Reshaping a minibinder against NfuA

The target is the Fe/S biogenesis protein NfuA from Tautonia, possibly one domain of it: MSQPDPCTSSGPGPDLRARIEEVLDQSVRPELRADGGDVELVGIDDDCIVQIRLSGACQGCSSAAIALTFQIEATVKDRIPEVRFLEPVP

The starting binder is: SSIAEEALEILEEAKEIAEEMADDPEVRIVLEGIEQTIEEVEENADNETLLKMLLKRAKMIKAILEEKKAAR

Predicted starting complex, target first:
Amino acid sequence: MSQPDPCTSSGPGPDLRARIEEVLDQSVRPELRADGGDVELVGIDDDCIVQIRLSGACQGCSSAAIALTFQIEATVKDRIPEVRFLEPVP
Amino acid sequence: SSIAEEALEILEEAKEIAEEMADDPEVRIVLEGIEQTIEEVEENADNETLLKMLLKRAKMIKAILEEKKAAR
């Protein structure tokens, strides 16, 4: 709990993926699934940029998808400050 | 740096496009994201790797907003 910069120079820590999945399951997926969508955690690069894939009603690279990505990013960063950005991928 | 200057220029252009459509709540969310991205560029002007990713984000946002505006 003491290391705020696992991604500043050496990439994500070993449990970061699991922590992100937990936040998605708890705070993001219930709302998405209610609207007929979902989100997949695709990967995390060495700069803690998190690739997500939106599916269902919210899929694609539109202004709706970008807006949703910013909303998910805010939720994730509130819980996991070492996450820098979320990037939607096809 | 020139990467930071390019990113800020693109973000300012995207912000202007978003402001034209600010009656749309979805676009207002994107506008807030643009403002946060501008702050990140300014706070990280010495981090070339991060600036390249922010530039990529800026270009993506602008392109999507241009497409949304054209569809109106």
């Amino acid at each position: 709990m003491s290391q705020p910069d696992p991604c500043t120079s050496s990439g994500p820590g070993p449990d970061l993926r699991a922590r992100i999945e937990e936040v998605l399951d708890q705070s993001v997926r219930p709302e998405l699934r209610a609207d007929g969508g979902d989100v997949e955690l695709v990967g995390i690069d060495d700069d803690c940029i998190v690739q997500i894939r939106l599916s269902g009603a919210c899929q694609g690279c539109s202004s709706a998808a970008i807006a949703l990505t910013f909303q998910i990013e805010a939720t994730v960063k509130d819980r996991i400050p070492e996450v820098r950005f979320l990037e939607p991928v096809p | 740096s020139s990467i930071a200057e390019e990113a800020l220029e693109i973000l300012e252009e995207a912000k202007e496009i978003a402001e034209e459509m600010a009656d749309d709540p979805e676009v207002r969310i994107v506008l807030e994201g643009i403002e946060q991205t501008i702050e990140e560029v300014e706070e990280n002007a010495d981090n070339e790797t991060l600036l390249k990713m922010l530039l990529k984000r800026a270009k993506m946002i602008k392109a999507i907003l241009e497409e949304k505006k054209a569809a109106r």

All structures and binding effects here come from computation rather than measurement.

What happens when the binder has valine in place of Glu26 and isoleucine in place of Met53? Glu26 hydrogen-bonds to target Ser63 and the Ala64 backbone, while Met53 touches target Ile49. The modelled interaction hardly changes, so the starting design remains the current lead. Val26 rests against target Ser63 and Ile53 keeps the methionine's partner, suggesting that the hydrogen bonds are dispensable.

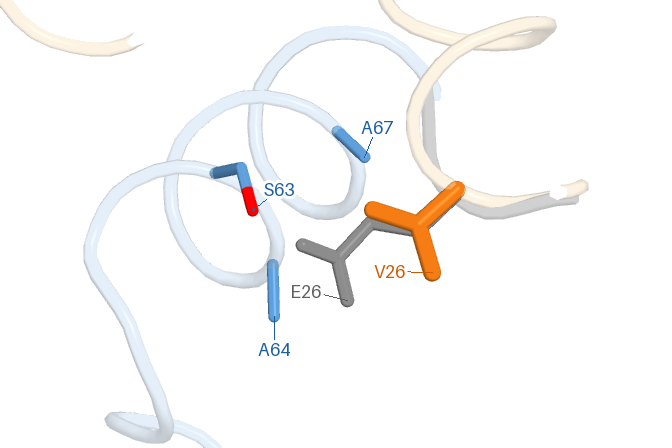
Valine (orange) in place of Glu26 (gray), with target Ser63, Ala64 and Ala67 in blue. The close-ups each come from a single predicted structure, whose polar contacts are dashed; only those that persist from model to model count as bonds in the text.

How does a mutant fare with glutamine in place of Thr37, glycine in place of Glu40, isoleucine in place of Lys56 and arginine in place of Lys68? Glu40 and Lys56 form salt bridges with target Lys77 and Glu87, while Thr37 and Lys68 graze target Phe70 and Ser63. The modelled interaction gets weaker. Gln37 meets target Phe70 and Phe85, and Arg68 hydrogen-bonds to target Ser63, but losing both salt bridges may outweigh these gains.

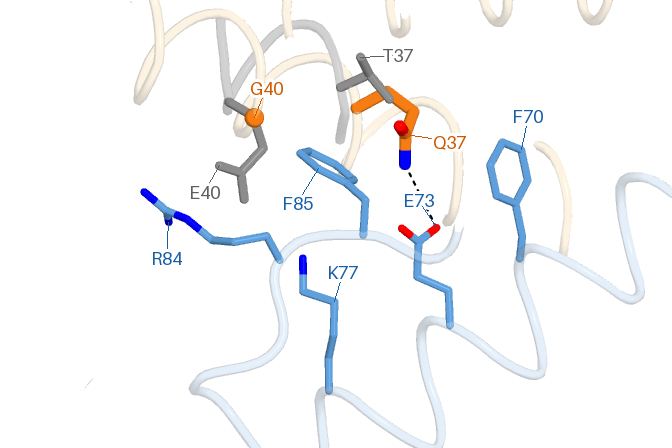
Glutamine in place of Thr37 and glycine in place of Glu40, with target Phe70, Lys77 and Phe85.

What about tyrosine in place of Leu54, which lies against target Phe85? The modelled interaction gets stronger, and this mutant becomes the current lead. Tyr54 keeps the same partner, probably benefiting from contact between aromatic rings. Binder Thr49 and Met53 also gain contacts with target Asp47 and Glu87.

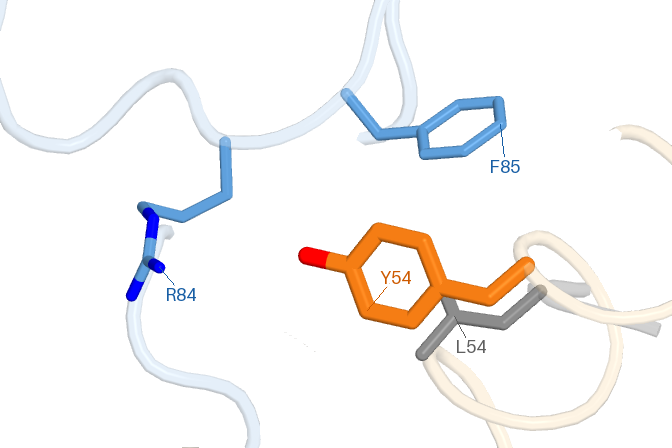
Tyrosine in place of Leu54, with target Arg84 and Phe85.

What follows from leucine in place of Glu26, tyrosine in place of Ile34, lysine in place of Asn44 and lysine in place of Arg57? Glu26 bonds to target Ser63 and Ala64, while Ile34 and Asn44 skim target Phe70 and Arg84. Arg57 touches target Phe70 and Phe85, pairs with Glu73 and hydrogen-bonds to the Leu86 backbone. The modelled interaction is far weaker. No reliable bound arrangement emerges, so contacts cannot identify the cause.

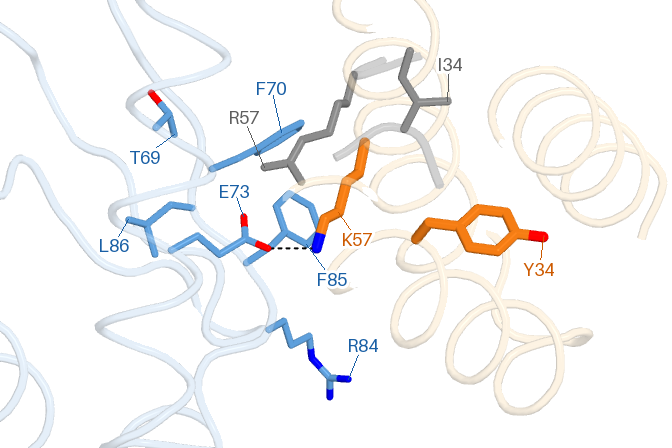
Lysine in place of Arg57 and tyrosine in place of Ile34, with target Phe70, Glu73, Phe85 and Leu86.

What do isoleucine in place of Val30 and arginine in place of Lys56 do? Val30 touches target Ile66 and Ala67, and Lys56 pairs with target Glu87. Together they strengthen the modelled interaction, and both are carried forward. Ile30 contacts target Ser63 and Ala67, while Arg56 preserves the salt bridge. Either a snugger nonpolar fit or arginine's broader charged group could be responsible.

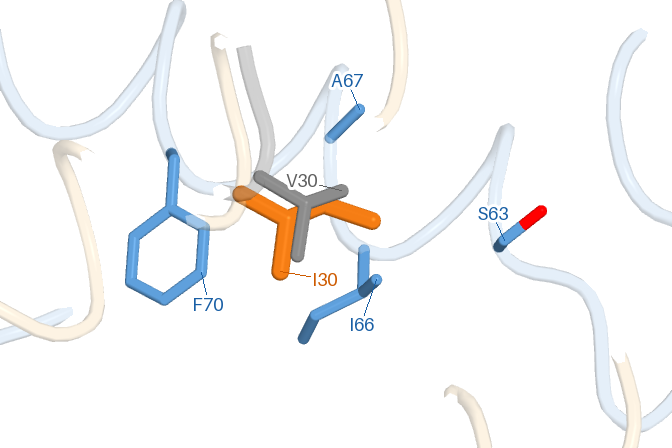
Isoleucine in place of Val30, with target Ser63, Ile66 and Ala67.

What if the binder takes valine in place of Ile30, glutamine in place of Tyr54, lysine in place of Arg56 and phenylalanine in place of Ile64? The first three contact target Ser63 and Ala67, Phe85, and Glu87, respectively, and Ile64 touches target Ser63 and Ile66. The modelled interaction weakens. Phe64 spreads onto target Ala64 and Ala67, and Gln54 still meets target Phe85, but Val30 and Glu26 lose target Ser63 and Lys56 makes no salt bridge. Undoing the earlier gains may explain the decline, as may crowding by Phe64.

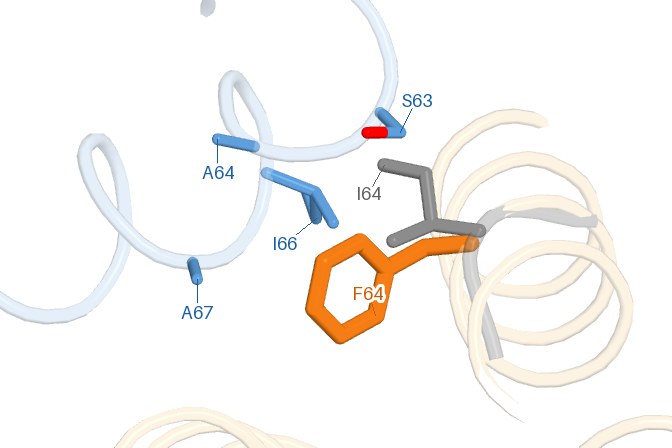
Phenylalanine in place of Ile64, with target Ser63, Ala64, Ile66 and Ala67.

How about phenylalanine in place of Ile30 and lysine in place of Arg57? Ile30 sits against target Ser63 and Ala67, and Arg57 engages target Phe70, Glu73, Phe85 and Leu86. The result is a much weaker modelled interaction. Phe30 touches target Ile66, Ala67 and Phe70, while Lys57 loses only the backbone bond to target Leu86. The ring may be too bulky here, though its effect is not isolated.

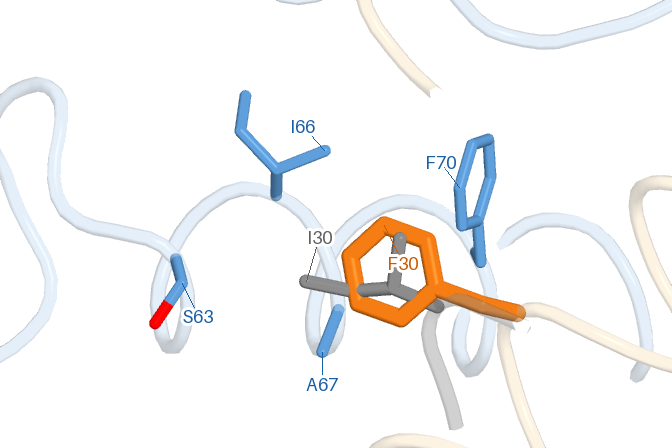
Phenylalanine in place of Ile30, with target Ser63, Ile66, Ala67 and Phe70.

What comes of proline in place of Ile30, the neighbour of target Ser63 and Ala67? The modelled interaction weakens sharply. Pro30 touches target Phe70 instead, and binder Arg57 loses its bond to target Leu86. Proline cannot donate a backbone hydrogen bond and probably distorts the binder's second helix.

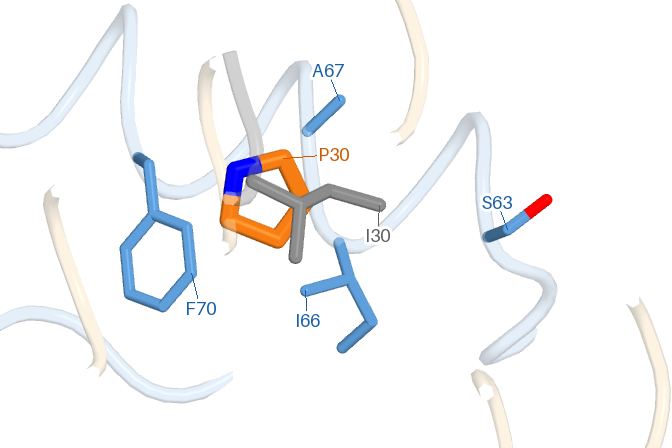
Proline in place of Ile30, with target Ser63, Ala67 and Phe70.

What happens with tyrosine in place of Ile29, arginine in place of Glu40, tyrosine in place of Asn44 and alanine in place of Asn47? Ile29 touches target Ala67 and Gln71, Glu40 pairs with target Lys77, Asn44 grazes target Arg84, and loop residue Asn47 has no lasting partner. The modelled interaction gets far weaker, and the binder cannot be placed reliably. Repulsion between Arg40 and target Lys77 is one possible contributor.

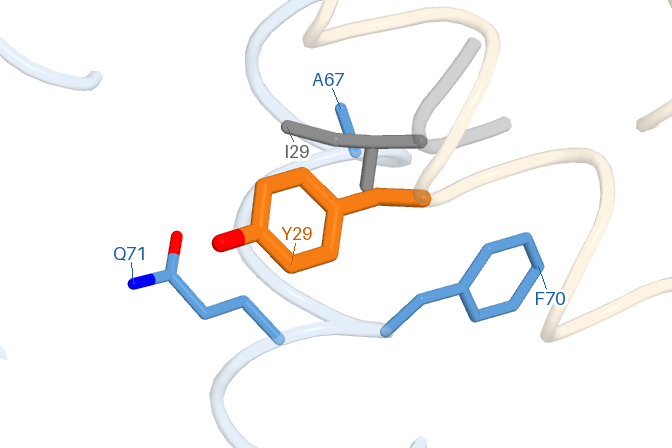
Tyrosine in place of Ile29, with target Ala67, Phe70 and Gln71.

What is the effect of asparagine in place of Thr37, which just reaches target Phe70? The modelled interaction stays about level, and the current lead stands. Asn37 meets that ring more fully and a few contacts appear elsewhere, but added contacts need not improve a design.

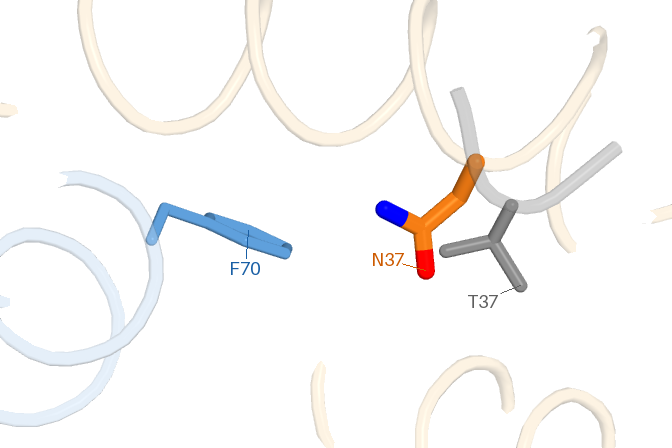
Asparagine in place of Thr37, with target Phe70.

How does the binder fare with tryptophan in place of both Ile29 and Ile30? Both touch target Ala67, with the first also meeting Gln71 and the second Ser63. The modelled interaction becomes much weaker. Trp29 retains only target Gln71, Trp30 keeps its position's partners, and binder Glu26 loses some contact with target Ser63. Two large rings probably fit poorly against this target helix.

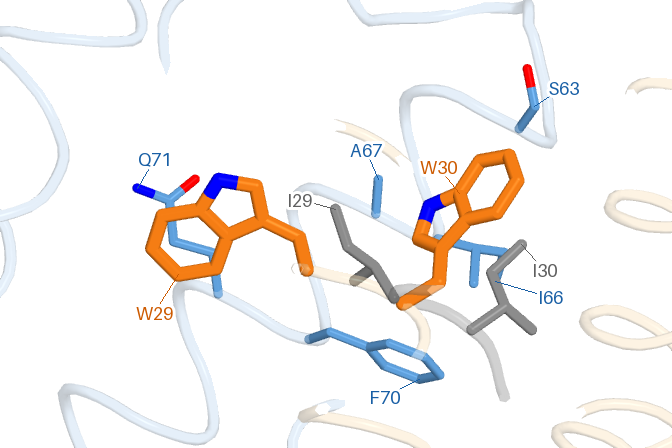
Tryptophan in place of Ile29 and Ile30, with target Ser63, Ala67 and Gln71.

What about leucine in place of Ala22, aspartate in place of Glu48, asparagine in place of Arg57 and alanine in place of Ile64? The first two have no regular target partner. Arg57 engages target Phe70, Glu73, Phe85 and Leu86, and Ile64 touches target Ser63 and Ile66. The modelled interaction gets stronger, and all four replacements enter the current lead. Leu22 and Asp48 still lack partners, Asn57 keeps only target Phe85, and Ala64 meets target Ser62 and Ser63. Binder Glu67 now hydrogen-bonds to the first serine, and Lys68 leans on the second. Smaller side chains may let the third helix settle closer, though no single replacement can take the credit.

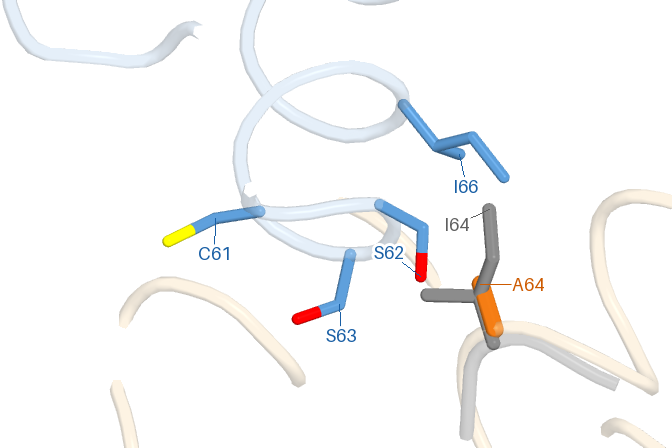
Alanine in place of Ile64, with target Cys61, Ser62, Ser63 and Ile66.

What does proline do in place of Ile61, which rests on target Phe70? It makes the modelled interaction far weaker. There is no dependable complex to inspect, but proline likely disrupts the binder's third helix.

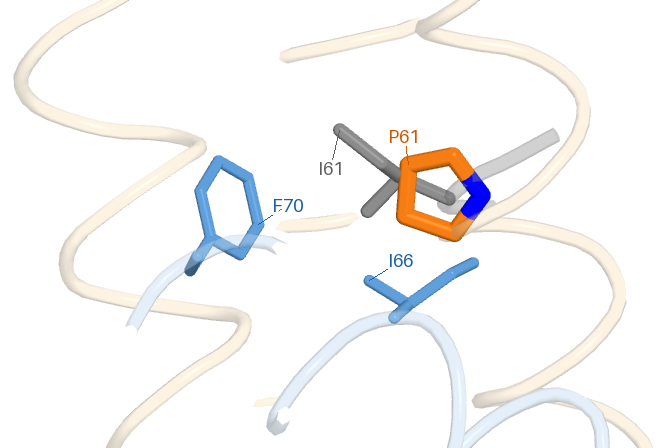
Proline in place of Ile61, with target Ile66 and Phe70.

What results from asparagine in place of Leu50, methionine in place of Tyr54, glutamate in place of Arg56 and lysine in place of Met60? The first three contact target Arg84, Phe85 and Glu87, respectively, and Met60 touches target Ile66 and Pro88. The modelled interaction weakens. The binder sits differently, with Asn50 and Glu56 disengaged, Met54 grazing target Ser63 and Lys60 against target Ala67. Lost nonpolar contact and repulsion from target Glu87 are plausible causes.

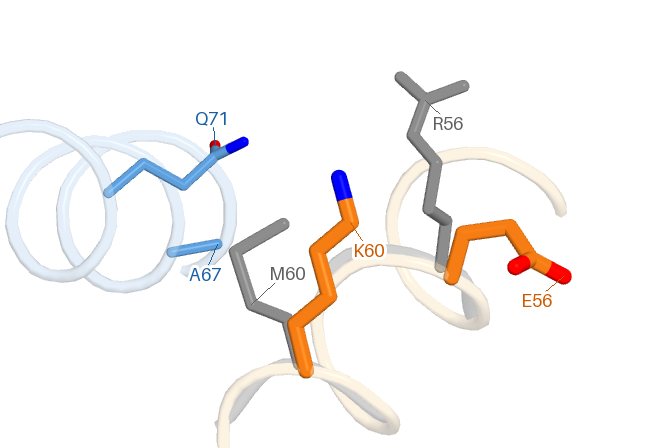
Lysine in place of Met60 and glutamate in place of Arg56, with target Ala67 and Gln71.

How about serine in place of Thr49, which brushes target Asp47? The modelled interaction is essentially unchanged, and the replacement is not kept. Ser49 makes the same faint contact, so threonine's methyl group seems unimportant.

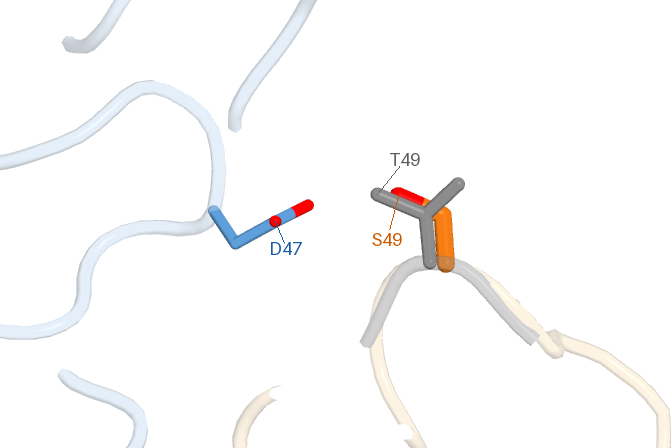
Serine in place of Thr49, with target Asp47.

What follows from arginine in place of Glu5, a first-helix residue with no lasting target contact? The modelled interaction holds steady, and so does the current lead. Arg5 also finds no partner, probably lying too far away for its charge to matter.

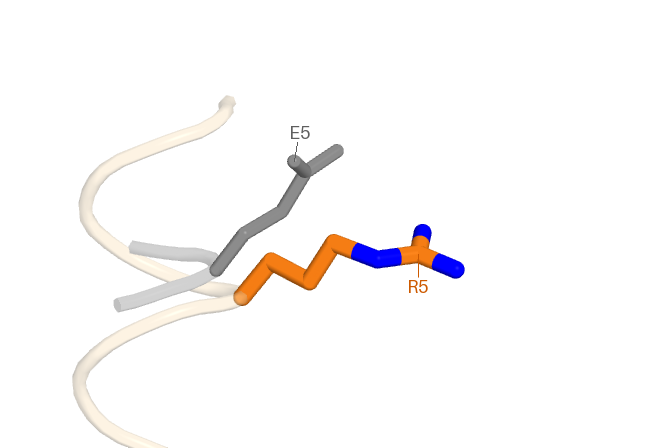
Arginine in place of Glu5, with no target residue near enough to draw.

What if the binder has tryptophan in place of Gly33, asparagine in place of Gln36, threonine in place of Glu40 and glutamine in place of Lys68? Gly33 grazes target Phe70, Gln36 skims target Glu73 and Lys77, Glu40 pairs with that lysine, and Lys68 touches target Ser63. The modelled interaction weakens greatly. No trustworthy placement emerges, but tryptophan crowding target Phe70 and loss of the salt bridge could both contribute.

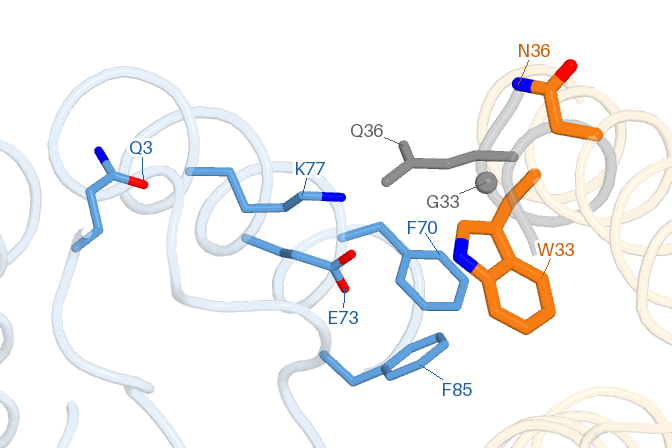
Tryptophan in place of Gly33 and asparagine in place of Gln36, with target Phe70, Glu73 and Lys77.

What comes of asparagine in place of Thr37 and alanine in place of Met53? Thr37 lightly touches target Phe70, and Met53 lies against target Ile49 and Phe85. The modelled interaction gets weaker. Asn37 keeps the light touch, but Ala53 retains only target Phe85. Binder Leu50 picks up target Ile49, and binder Glu40 loses its salt bridge. Since Asn37 alone is neutral in an earlier lead, shortening residue 53 is the likelier cause.

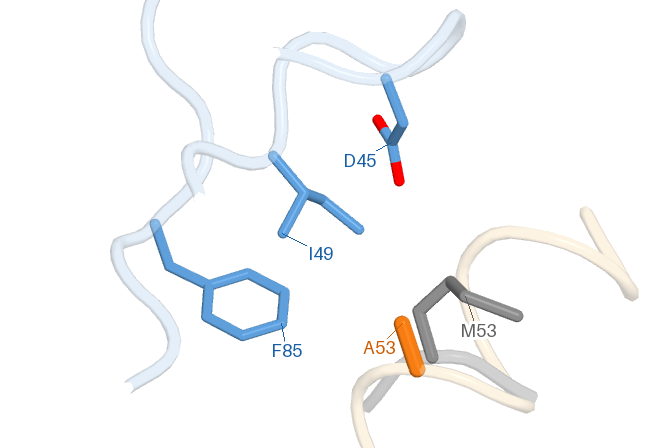
Alanine in place of Met53, with target Asp45, Ile49 and Phe85.

What happens with methionine in place of Glu26, which hydrogen-bonds to target Ser63 and Ala64? The modelled interaction is about as strong as before, and the current lead stays. Met26 lies along target Ser63, Ala64 and Ala67, perhaps making up for the hydrogen bonds with nonpolar contact.

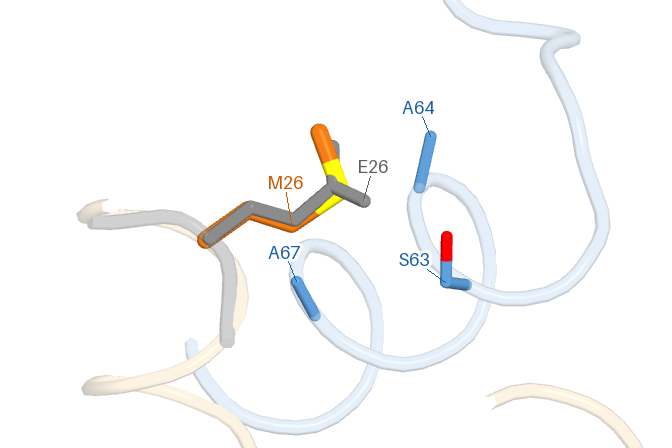
Methionine in place of Glu26, with target Ser63, Ala64 and Ala67.

The best design overall carries Leu22, Ile30, Asp48, Tyr54, Arg56, Asn57 and Ala64. Its interface is confidently predicted, and its modelled interaction is far stronger than the starting binder's. Its sequence is: SSIAEEALEILEEAKEIAEEMLDDPEVRIILEGIEQTIEEVEENADNDTLLKMYLRNAKMIKAALEEKKAAR

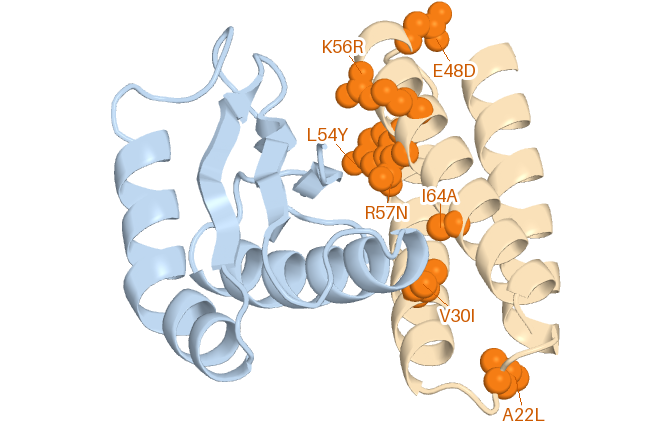
The final complex, with the target pale blue, the binder pale orange and the side chains that differ from the start as orange spheres.

Against this target, the predictions favor an interface carried by the binder's second and third helices. Medium-sized nonpolar side chains at binder positions 29, 30, 60 and 61 cover target Ile66, Ala67 and Phe70. On the target's Ile49 and Phe85 patch, they favor tyrosine at binder position 54, the only gain traced to a single replacement, and apparently a nonpolar residue larger than alanine at 53. Binder Glu40 and Arg56 complement the charges of target Lys77 and Glu87, and the smaller Asn57 and Ala64 are also favored, although the evidence for all four comes from combined replacements. Binder positions 5, 26, 37 and 49 tolerate some change.

The predictions argue against proline at binder positions 30 and 61. Less certainly, because other replacements come alongside, they also discourage bulky rings at 29, 30, 33 and 64, lysine at 57, and removing or reversing the charges at 40 and 56.